The binder covers a mostly helical face of an HPt domain-containing protein from Alphaproteobacteria, together with the adjoining loops. This surface mixes aliphatic and aromatic side chains with charged groups and exposed backbone.

Target sequence: MSTGPGSGGGAVDFDHLETYCAGDMQVVTDVLVVFREQAQAWAERLADPGEGGPSEGWRDLAHTIKGAARGIGALALGEAADRAEHGAPSDLAAVRAELDAAVAEVEGYLTRIGGG

The starting binder, an antibody Fv: VH: QVQLPESGPRLVKPSETLSLTCSVSGESSSLTIEEYTWIRQHPGKGLEWIGNIYRTEITNYSPSLKTRLTISIDTSKNQFYLRLNSATAADTAVYYCARIVLKFISPNEHFERTSVWGQGTTVTVSS VL: DIVMTQSPLSLPVTPGEPASISCRSSQSLLDRFGYIYLDWYLQKPGQSPQLLIYLASKRASGVPDRFSGSGSGTYFTLKISRVEAEDVGVYYCMQSLQPPYTFGQGTKVEIK

Here is the predicted structure of the unmutated complex.
């Protein structure tokens, strides 16, 4: 069984996700819908992560985004979130950029599989 | 609740087909991946994975058994099946079935894995 | 096929003391997204296997917190912080990275 990337080097490895879900497209779809809904809240948090120093919520946010990114196959987002979790608030800009890219890919993918 | 095929030893003659049924049910949703698995254990030995089937009917088989093995599922009956053709004495083992569920539960925990196992069915292949 | 090798194969224990079992894989079980496809099972005497640990370190539902898993790449450890009499049985590591899924040889844990 091949697990190669079907959508190439995009922000989300959808072939990996489909294989991970054992080809169950209902699960793939619902996992991606959940990610998209949560990403809206994260984007707002990343634009205004709060006024605290280290360990005051932005690291927890980065940790949360890392887990979600790994769950859908968003490699670059997961790596950016990992760096931010173990780094500084300035690393959050890269997290936001990769989140936006992943969301755009998810939206395109959901449109493609939902109606063609 | 997982339910094994009928309890007690099964006697199969060489060259015949070994057939087992596992009755199982449990949580199912659009956020669960459901794997139905057969594992066997030869007398005095460790565990050997035989194969699995997903609710989507995608299957994976142990290469050593692939030419003789069929695993199938009937979700309307909550059952999945093992058929192993051309049985030999080397197929003598306790056969276990299991339902393994991966559930996507939160952003922080990409999924949770649970398993429910049958009690095991002793199969003896002997003339 | 990925070969899984356990050590020790036999582990006599005294209740109340810690125990540790190791498992080595012939290739890395880490995927590019950070998941480690290593599970631990316990088969108590006369029973079917039960899942203890998945993804190397996550405890399955209902498993006591005295059980913990760790490791990365090709080397993994299951620890029992304080062994209880009910923990006797054979412990297996299994890789679930790619079919055929494969078990280690088992580690028999028994009371001294």
């Amino acid at each position: 069984m091949s697990t190669g990337p079907g959508s190439g080097g995009g922000a989300v490895d959808f072939d990996h996700l489909e294989t991970y879900c054992a080809g169950d497209m209902q699960v793939v779809t619902d996992v991606l819908v959940v990610f998209r809904e949560q990403a809206q809240a994260w984007a707002e948090r990343l634009a205004d992560p709060g006024e605290g120093g280290p360990s005051e919520g932005w690291r927890d946010l980065a940790h949360t985004i890392k887990g979600a990114a790994r769950g859908i196959g968003a490699l670059a987002l997961g790596e950016a979130a990992d760096r931010a979790e173990h780094g500084a608030p300035s690393d959050l800009a890269a997290v936001r950029a990769e989140l936006d890219a992943a969301v755009a890919e998810v939206e395109g993918y959901l449109t493609r599989i939902g109606g063609g | 609740q997982v339910q094994l095929p009928e309890s007690g030893p099964r006697l199969v003659k060489p060259s015949e087909t070994l057939s087992l049924t596992c009755s199982v049910s449990g949580e199912s949703s659009s956020l669960t991946i459901e794997e139905y698995t057969w594992i066997r254990q030869h007398p005095g030995k460790g565990l050997e994975w035989i194969g699995n089937i997903y609710r989507t009917e995608i299957t994976n088989y142990s290469p050593s058994l692939k030419t003789r093995l069929t695993i199938s599922i009937d979700t309307s009956k909550n059952q999945f099946y093992l058929r192993l053709n051309s049985a030999t004495a080397a197929d003598t083992a306790v056969y276990y079935c299991a339902r393994i569920v991966l559930k996507f539960i939160s952003p922080n925990e990409h999924f949770e894995r649970t398993s429910v196992w049958g009690q095991g069915t002793t199969v003896t292949v002997s003339s | 096929d990925i070969v899984m090798t356990q050590s020790p194969l036999s582990l006599p224990v005294t209740p109340g003391e810690p125990a540790s079992i190791s498992c080595r894989s012939s290739q890395s079980l880490l995927d590019r997204f950070g998941y480690i496809y290593l599970d631990w099972y316990l088969q108590k005497p006369g029973q079917s296997p039960q899942l203890l640990i998945y993804l190397a370190s996550k405890r399955a539902s209902g498993v006591p917190d005295r059980f913990s898993g760790s490791g990365s790449g090709t080397y993994f450890t299951l620890k029992i912080s304080r062994v209880e009499a009910e923990d006797v049985g054979v412990y297996y590591c299994m890789q679930s990275l790619q079919p055929p899924y494969t078990f280690g040889q088992g580690t028999k844990v028994e009371i001294k």

All structures and outcomes here come from a structural model, so they are plausible predictions that no experiment has checked. Heavy-chain residues carry the prefix H:, light-chain residues carry L:, and target residues have no prefix. Numbering runs sequentially along each chain and follows no antibody scheme. Each mutant is made from the current lead, the best design so far, and compared with it.

What happens when H:Thr56Glu in CDR-H2 is combined with L:Tyr37Asn in CDR-L1?

Prediction: The mutant underperforms badly in silico, and the starting design remains the lead. H:Thr56 hydrogen-bonds to the backbone of Ala22 and rests against Asp24, while L:Tyr37 only grazes Tyr20. The model cannot place the mutant reliably, so its contacts are unknown. A glutamate beside Asp24 could be repelled, but the light-chain replacement may also contribute.

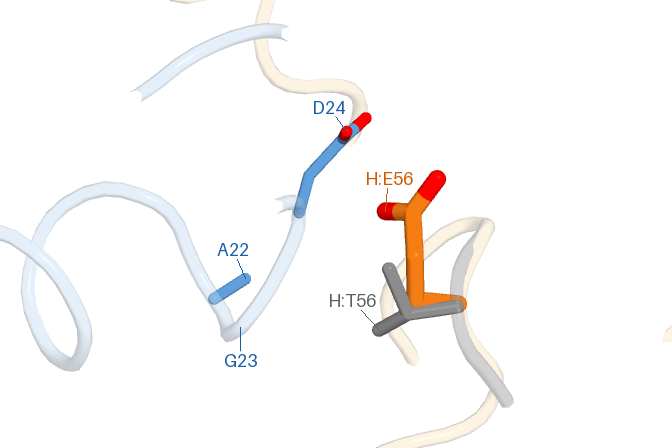
H:Thr56Glu is shown near Ala22, Gly23 and Asp24, with the old side chain gray, the new one orange and the target's residues blue. The close-ups each come from a single predicted structure, whose polar contacts are dashed; the description keeps to bonds found in a majority of the models.

How does the complex respond to H:Phe104Glu in CDR-H3 together with L:Phe33His in CDR-L1?

Prediction: The pair is predicted to destabilize the complex severely and is dropped. In the lead, H:Phe104 lies against Val31, and L:Phe33 touches His16, Gly73 and Leu75 while its backbone hydrogen-bonds to Arg70. No trustworthy arrangement emerges for the mutant. Both replacements put more polar groups beside hydrophobic side chains, so either could be costly.

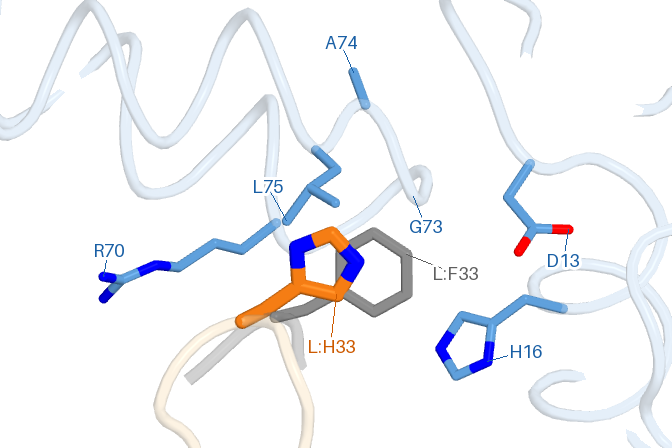
L:Phe33His is shown near His16, Arg70, Gly73 and Leu75, with the mutant laid onto the earlier design's pose.

What is the effect of H:Ser30Lys in CDR-H1 with H:Phe111Val in CDR-H3?

Prediction: The modelled interface is about as good as before, and the lead stays. H:Ser30 hydrogen-bonds to Asp30, whereas the lysine hardly reaches it despite their opposite charges. Valine likewise keeps only a trace of the phenylalanine's contact with Tyr20. Neither original contact appears essential in this design.

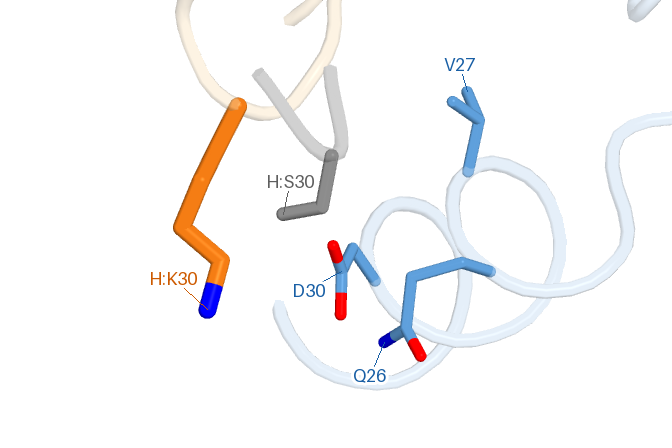
H:Ser30Lys is shown beside Gln26, Val27 and Asp30.

How do H:Tyr54Arg in CDR-H2 and H:Asn108Ser in CDR-H3 fare together?

Prediction: They are expected to reduce affinity and are not kept. H:Tyr54 covers Ala22, and H:Asn108 touches and hydrogen-bonds to Thr64. Arginine may be a poorer cover for alanine's methyl group, and serine may be too short to reach the threonine. Both ideas are tentative, because the mutant's placement is uncertain.

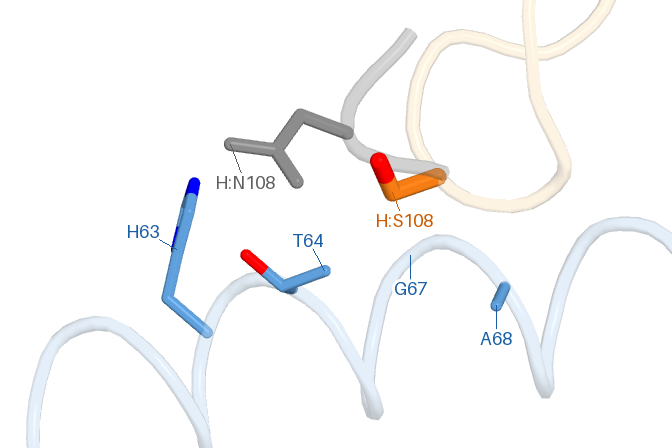
H:Asn108Ser is shown with His63, Thr64, Gly67 and Ala68.

What follows from pairing H:Ser30Trp with H:Phe104Met?

Prediction: The modelled interface deteriorates sharply, so the lead is unchanged. A bulky indole replaces the small hydroxyl that bonds to Asp30, and a flexible chain replaces the ring against Val31. The model settles on no dependable pose. Since a mutant with lysine at H:30 is tolerated, the lost hydrogen bond alone is an unlikely cause; crowding by tryptophan or loss of the ring's shape is more plausible.

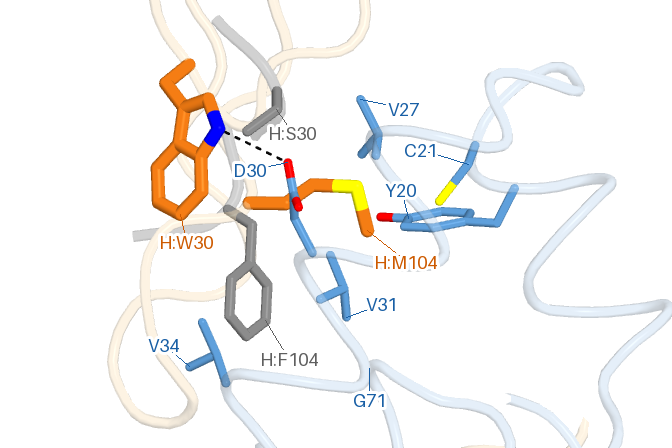
H:Phe104Met and H:Ser30Trp are shown with target residues including Val27, Asp30, Val31 and Val34.

What do H:Leu102Lys and H:Phe111Trp, both in CDR-H3, do to the complex?

Prediction: This mutant outperforms the starting design in silico and becomes the current lead. H:Leu102 has no steady contact with the target, but lysine lies along Tyr20 and hydrogen-bonds to its backbone. Tryptophan keeps the phenylalanine's contact with Tyr20 and extends to Cys21 and Val31.

Lysine offers a hydrocarbon stem tipped with a hydrogen-bond donor, and the larger indole can cover more nonpolar surface. Together these gains apparently outweigh the loss of the contacts that L:Phe33 and L:Tyr35 make with Arg70, though the credit cannot be divided.

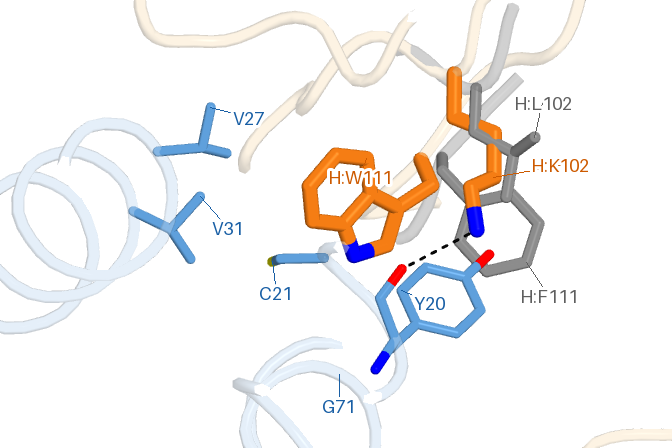
H:Phe111Trp and H:Leu102Lys are shown with Tyr20, Cys21, Val27, Val31 and Gly71.

What results from H:Ile33Val in CDR-H1 alongside H:Tyr54Trp in CDR-H2?

Prediction: The pair is expected to enhance affinity, and both replacements are carried forward. Valine keeps the isoleucine's contact with Cys21 but gives up Val27, and tryptophan sits on Ala22 as tyrosine does. H:Ser30 also loses its packing against Asp30. These contacts do not explain the gain, although a broader ring might cover the Ala22 loop more fully.

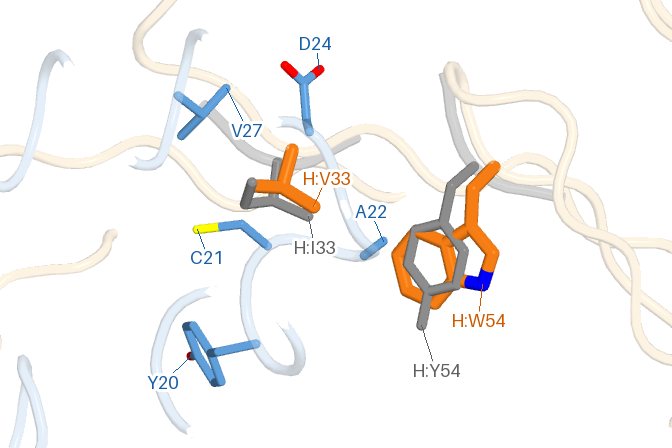
H:Ile33Val and H:Tyr54Trp are shown with Tyr20, Cys21, Ala22, Asp24 and Val27.

How does the design behave with H:Ser29Val in CDR-H1 and H:Thr56Ile in CDR-H2?

Prediction: A large destabilization of the complex is predicted, and the mutant is set aside. H:Ser29 brushes Val27, while valine finds no steady partner. The binder shifts, taking H:56 away from Ala22 and Asp24 and placing the isoleucine against Tyr20, Val31 and Gly71. The H:Ser30 hydrogen bond to Asp30 and the lead's salt bridge between H:Arg55 and Asp24 both disappear.

Isoleucine lacks threonine's hydroxyl, which may help hold the binder in register. New hydrophobic contacts need not make up for displaced polar ones.

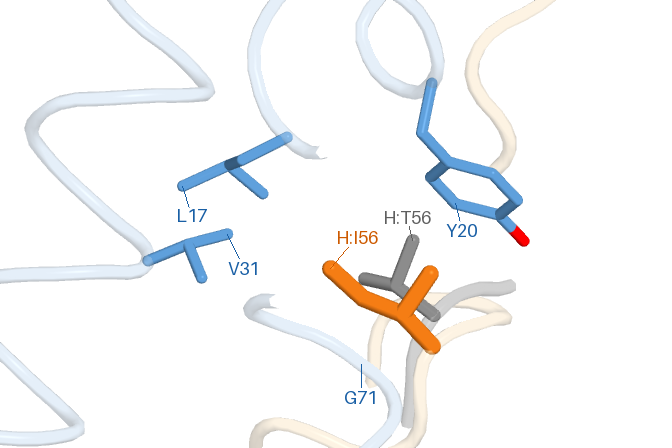
H:Thr56Ile is shown with Leu17, Tyr20, Val31 and Gly71, with the old binder laid onto the new pose.

What comes of combining H:Trp54Leu with H:Phe104Tyr?

Prediction: Affinity is expected to fall, and the current lead stands. Leucine still touches Ala22, and tyrosine meets Val31 and Val34 just as the lead's phenylalanine does. H:Leu31 gains contact with Val31, but the hydrogen bonds from H:Ser30 to Asp30 and from H:Thr56 to Ala22 are lost. A smaller side chain at H:54 may support the neighbouring loop less well, though this pair cannot establish that.

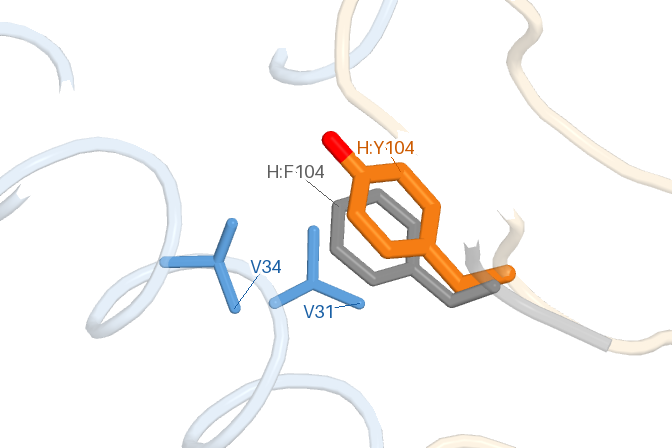
H:Phe104Tyr is shown against Val31 and Val34.

What does H:Glu109Leu in CDR-H3 do on its own?

Prediction: The modelled interface improves, making this mutant the current lead. Glutamate has no lasting contact with the target. Leucine nestles among Val34, Phe35, Gln38, Trp42 and Ala68, and forms a backbone-to-backbone hydrogen bond with Ala68. H:Pro107 gives up its packing on Val34 and Gln38, while H:Leu31 gains Val31 and Val34 and H:Ser30 again rests on Asp30.

The gain belongs to this single replacement. The likely reason is that this largely hydrophobic pocket welcomes leucine, whereas burying a carboxylate there would mean stripping away its water.

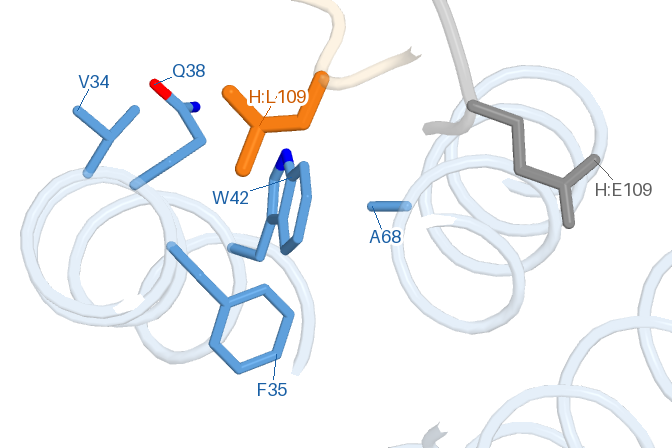
H:Glu109Leu is shown among Val34, Phe35, Gln38, Trp42 and Ala68, with the old binder laid onto the new pose.

How does H:Ser106Met, also in CDR-H3, affect the complex?

Prediction: The mutant performs on a par with the lead in silico and is not adopted. Methionine makes real contact with Val34, which serine only skims, but H:Leu31 loses its own contact there. One hydrophobic partner seems simply to take the place of another.

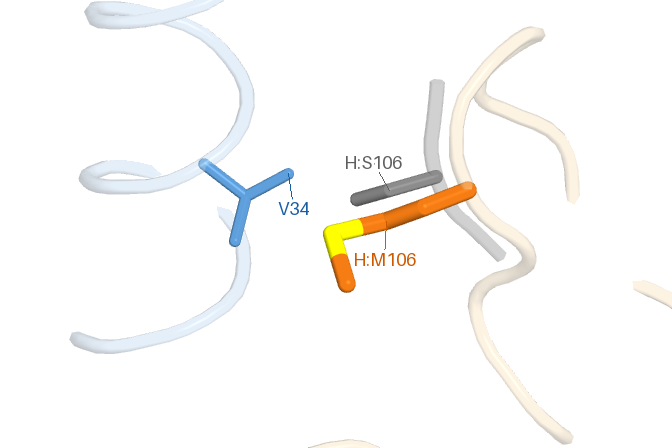
H:Ser106Met is shown beside Val34.

What happens when H:Phe104Tyr is paired with H:Pro107Glu in the same loop?

Prediction: Little change in affinity is expected, so the lead is retained. Tyrosine preserves the contacts with Val31 and Val34. The proline is by now only lightly touching Gln38 and Trp42, and glutamate has no steady partner. H:His110 picks up contact with Gly67 and a hydrogen bond to the Thr64 backbone, without net benefit.

Tyrosine thus looks acceptable at H:104, which casts more suspicion on H:Trp54Leu in the earlier pairing.

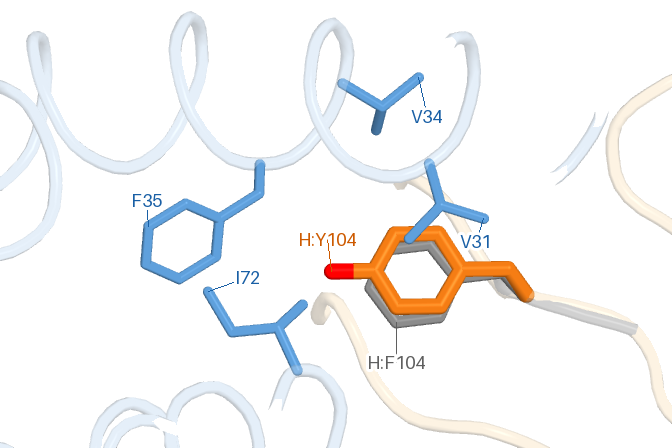
H:Phe104Tyr is shown with Val31, Val34, Phe35 and Ile72.

What if H:Lys102Leu and H:Trp111Phe restore the starting residues at these positions?

Prediction: The reversion is predicted to destabilize the complex, so lysine and tryptophan stay. Leucine loses the hydrogen bond to the Tyr20 backbone and scarcely touches that residue. In the lead, H:Trp111 spans Tyr20, Cys21, Val31 and Gly71 and hydrogen-bonds to the Gly71 backbone; phenylalanine, smaller and without a ring NH, keeps only Tyr20.

H:Val33 gains Val27 and H:Phe104 gains Cys21 and Val27, but the H:Thr56 bond to Ala22 is lost, as are the contacts of H:Leu31 with Val34 and H:Leu109 with Gln38. The result supports the value of lysine and tryptophan as a pair.

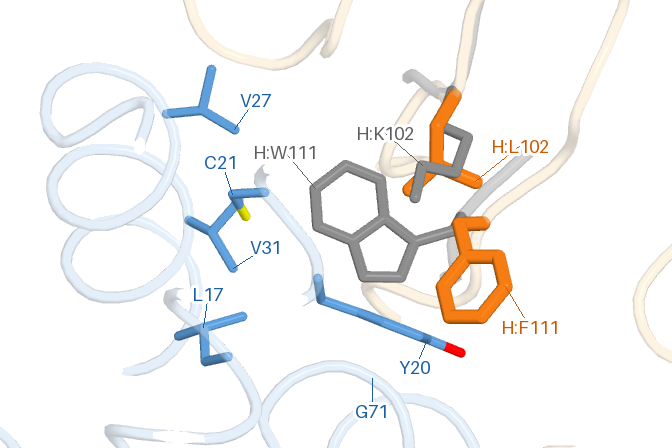
H:Trp111Phe and H:Lys102Leu are shown with target residues including Tyr20, Cys21, Val31 and Gly71.

How do H:Leu31Phe in CDR-H1 and L:Arg32Ser in CDR-L1 perform together?

Prediction: The modelled interface holds roughly steady, and neither replacement is taken up. Phenylalanine covers Asp30, Val31 and Val34 as leucine does. Serine gives up the arginine's salt bridge with Asp13 and makes only glancing contact with Leu75. Either that bridge contributes little, or the larger ring offsets its loss.

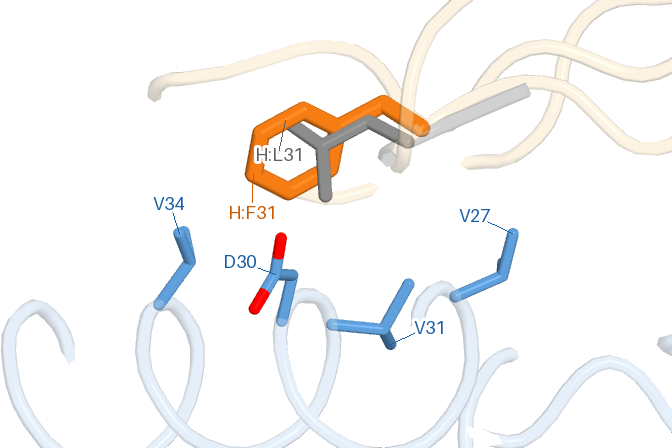
H:Leu31Phe is shown with Val27, Asp30, Val31 and Val34.

What is the effect of H:Lys102Ile alone?

Prediction: It is expected to reduce affinity greatly, and the lead keeps its lysine. Isoleucine still lies against Tyr20, but the hydrogen bond to its backbone is gone, and the salt bridge between H:Arg55 and Asp24 is lost too. Neither isoleucine nor leucine has a side-chain donor, suggesting that hydrophobic contact alone is not enough here. The contacts do not make clear why this loss exceeds that of the double reversion.

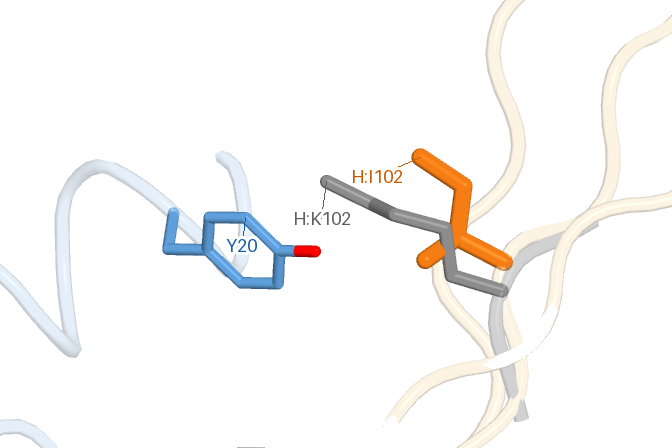
H:Lys102Ile is shown beside Tyr20.

The best design overall carries H:Ile33Val, H:Tyr54Trp, H:Leu102Lys, H:Glu109Leu and H:Phe111Trp, with the light chain unchanged. It far outperforms the starting design in silico, and its interface is modelled with confidence.

Final sequence: VH: QVQLPESGPRLVKPSETLSLTCSVSGESSSLTVEEYTWIRQHPGKGLEWIGNIWRTEITNYSPSLKTRLTISIDTSKNQFYLRLNSATAADTAVYYCARIVKKFISPNLHWERTSVWGQGTTVTVSS VL: DIVMTQSPLSLPVTPGEPASISCRSSQSLLDRFGYIYLDWYLQKPGQSPQLLIYLASKRASGVPDRFSGSGSGTYFTLKISRVEAEDVGVYYCMQSLQPPYTFGQGTKVEIK

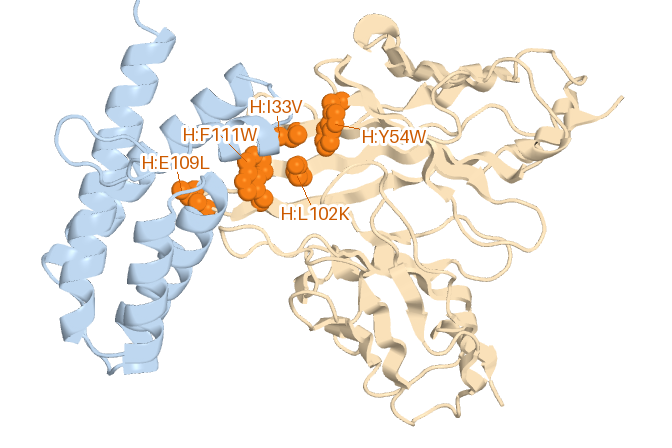
The whole final complex is shown with the target pale blue, the binder pale orange and the side chains that differ from the start as orange spheres.

The predictions favor a binder that fills this target's hydrophobic patches while hydrogen-bonding to its exposed backbone. The clearest preferences, each backed by a single replacement, are leucine at H:109 for the pocket around Phe35, Trp42 and Ala68, and lysine at H:102 to reach the Tyr20 backbone. Alongside that lysine, tryptophan at H:111 spans Tyr20, Cys21, Val31 and Gly71. The Val31 and Val34 patch accepts phenylalanine or tyrosine at H:104 and leucine or phenylalanine at H:31.

On the evidence of paired replacements, the Ala22 to Asp24 loop suits a large aromatic at H:54 and threonine at H:56, with valine at H:33 against nearby Cys21. In the best design, H:Arg55 pairs with Asp24, H:Ser30 bonds to Asp30, and the aromatic residues of CDR-L1 cover His16, Tyr20 and Leu75. H:106, H:107 and L:32 appear more forgiving.

The predictions argue against a purely aliphatic side chain at H:102 and an acid at H:109. More tentatively, they disfavor losing the aromatic rings at H:54, H:104 or L:33, placing tryptophan at H:30, or exchanging H:Thr56 for an acidic or purely hydrophobic residue.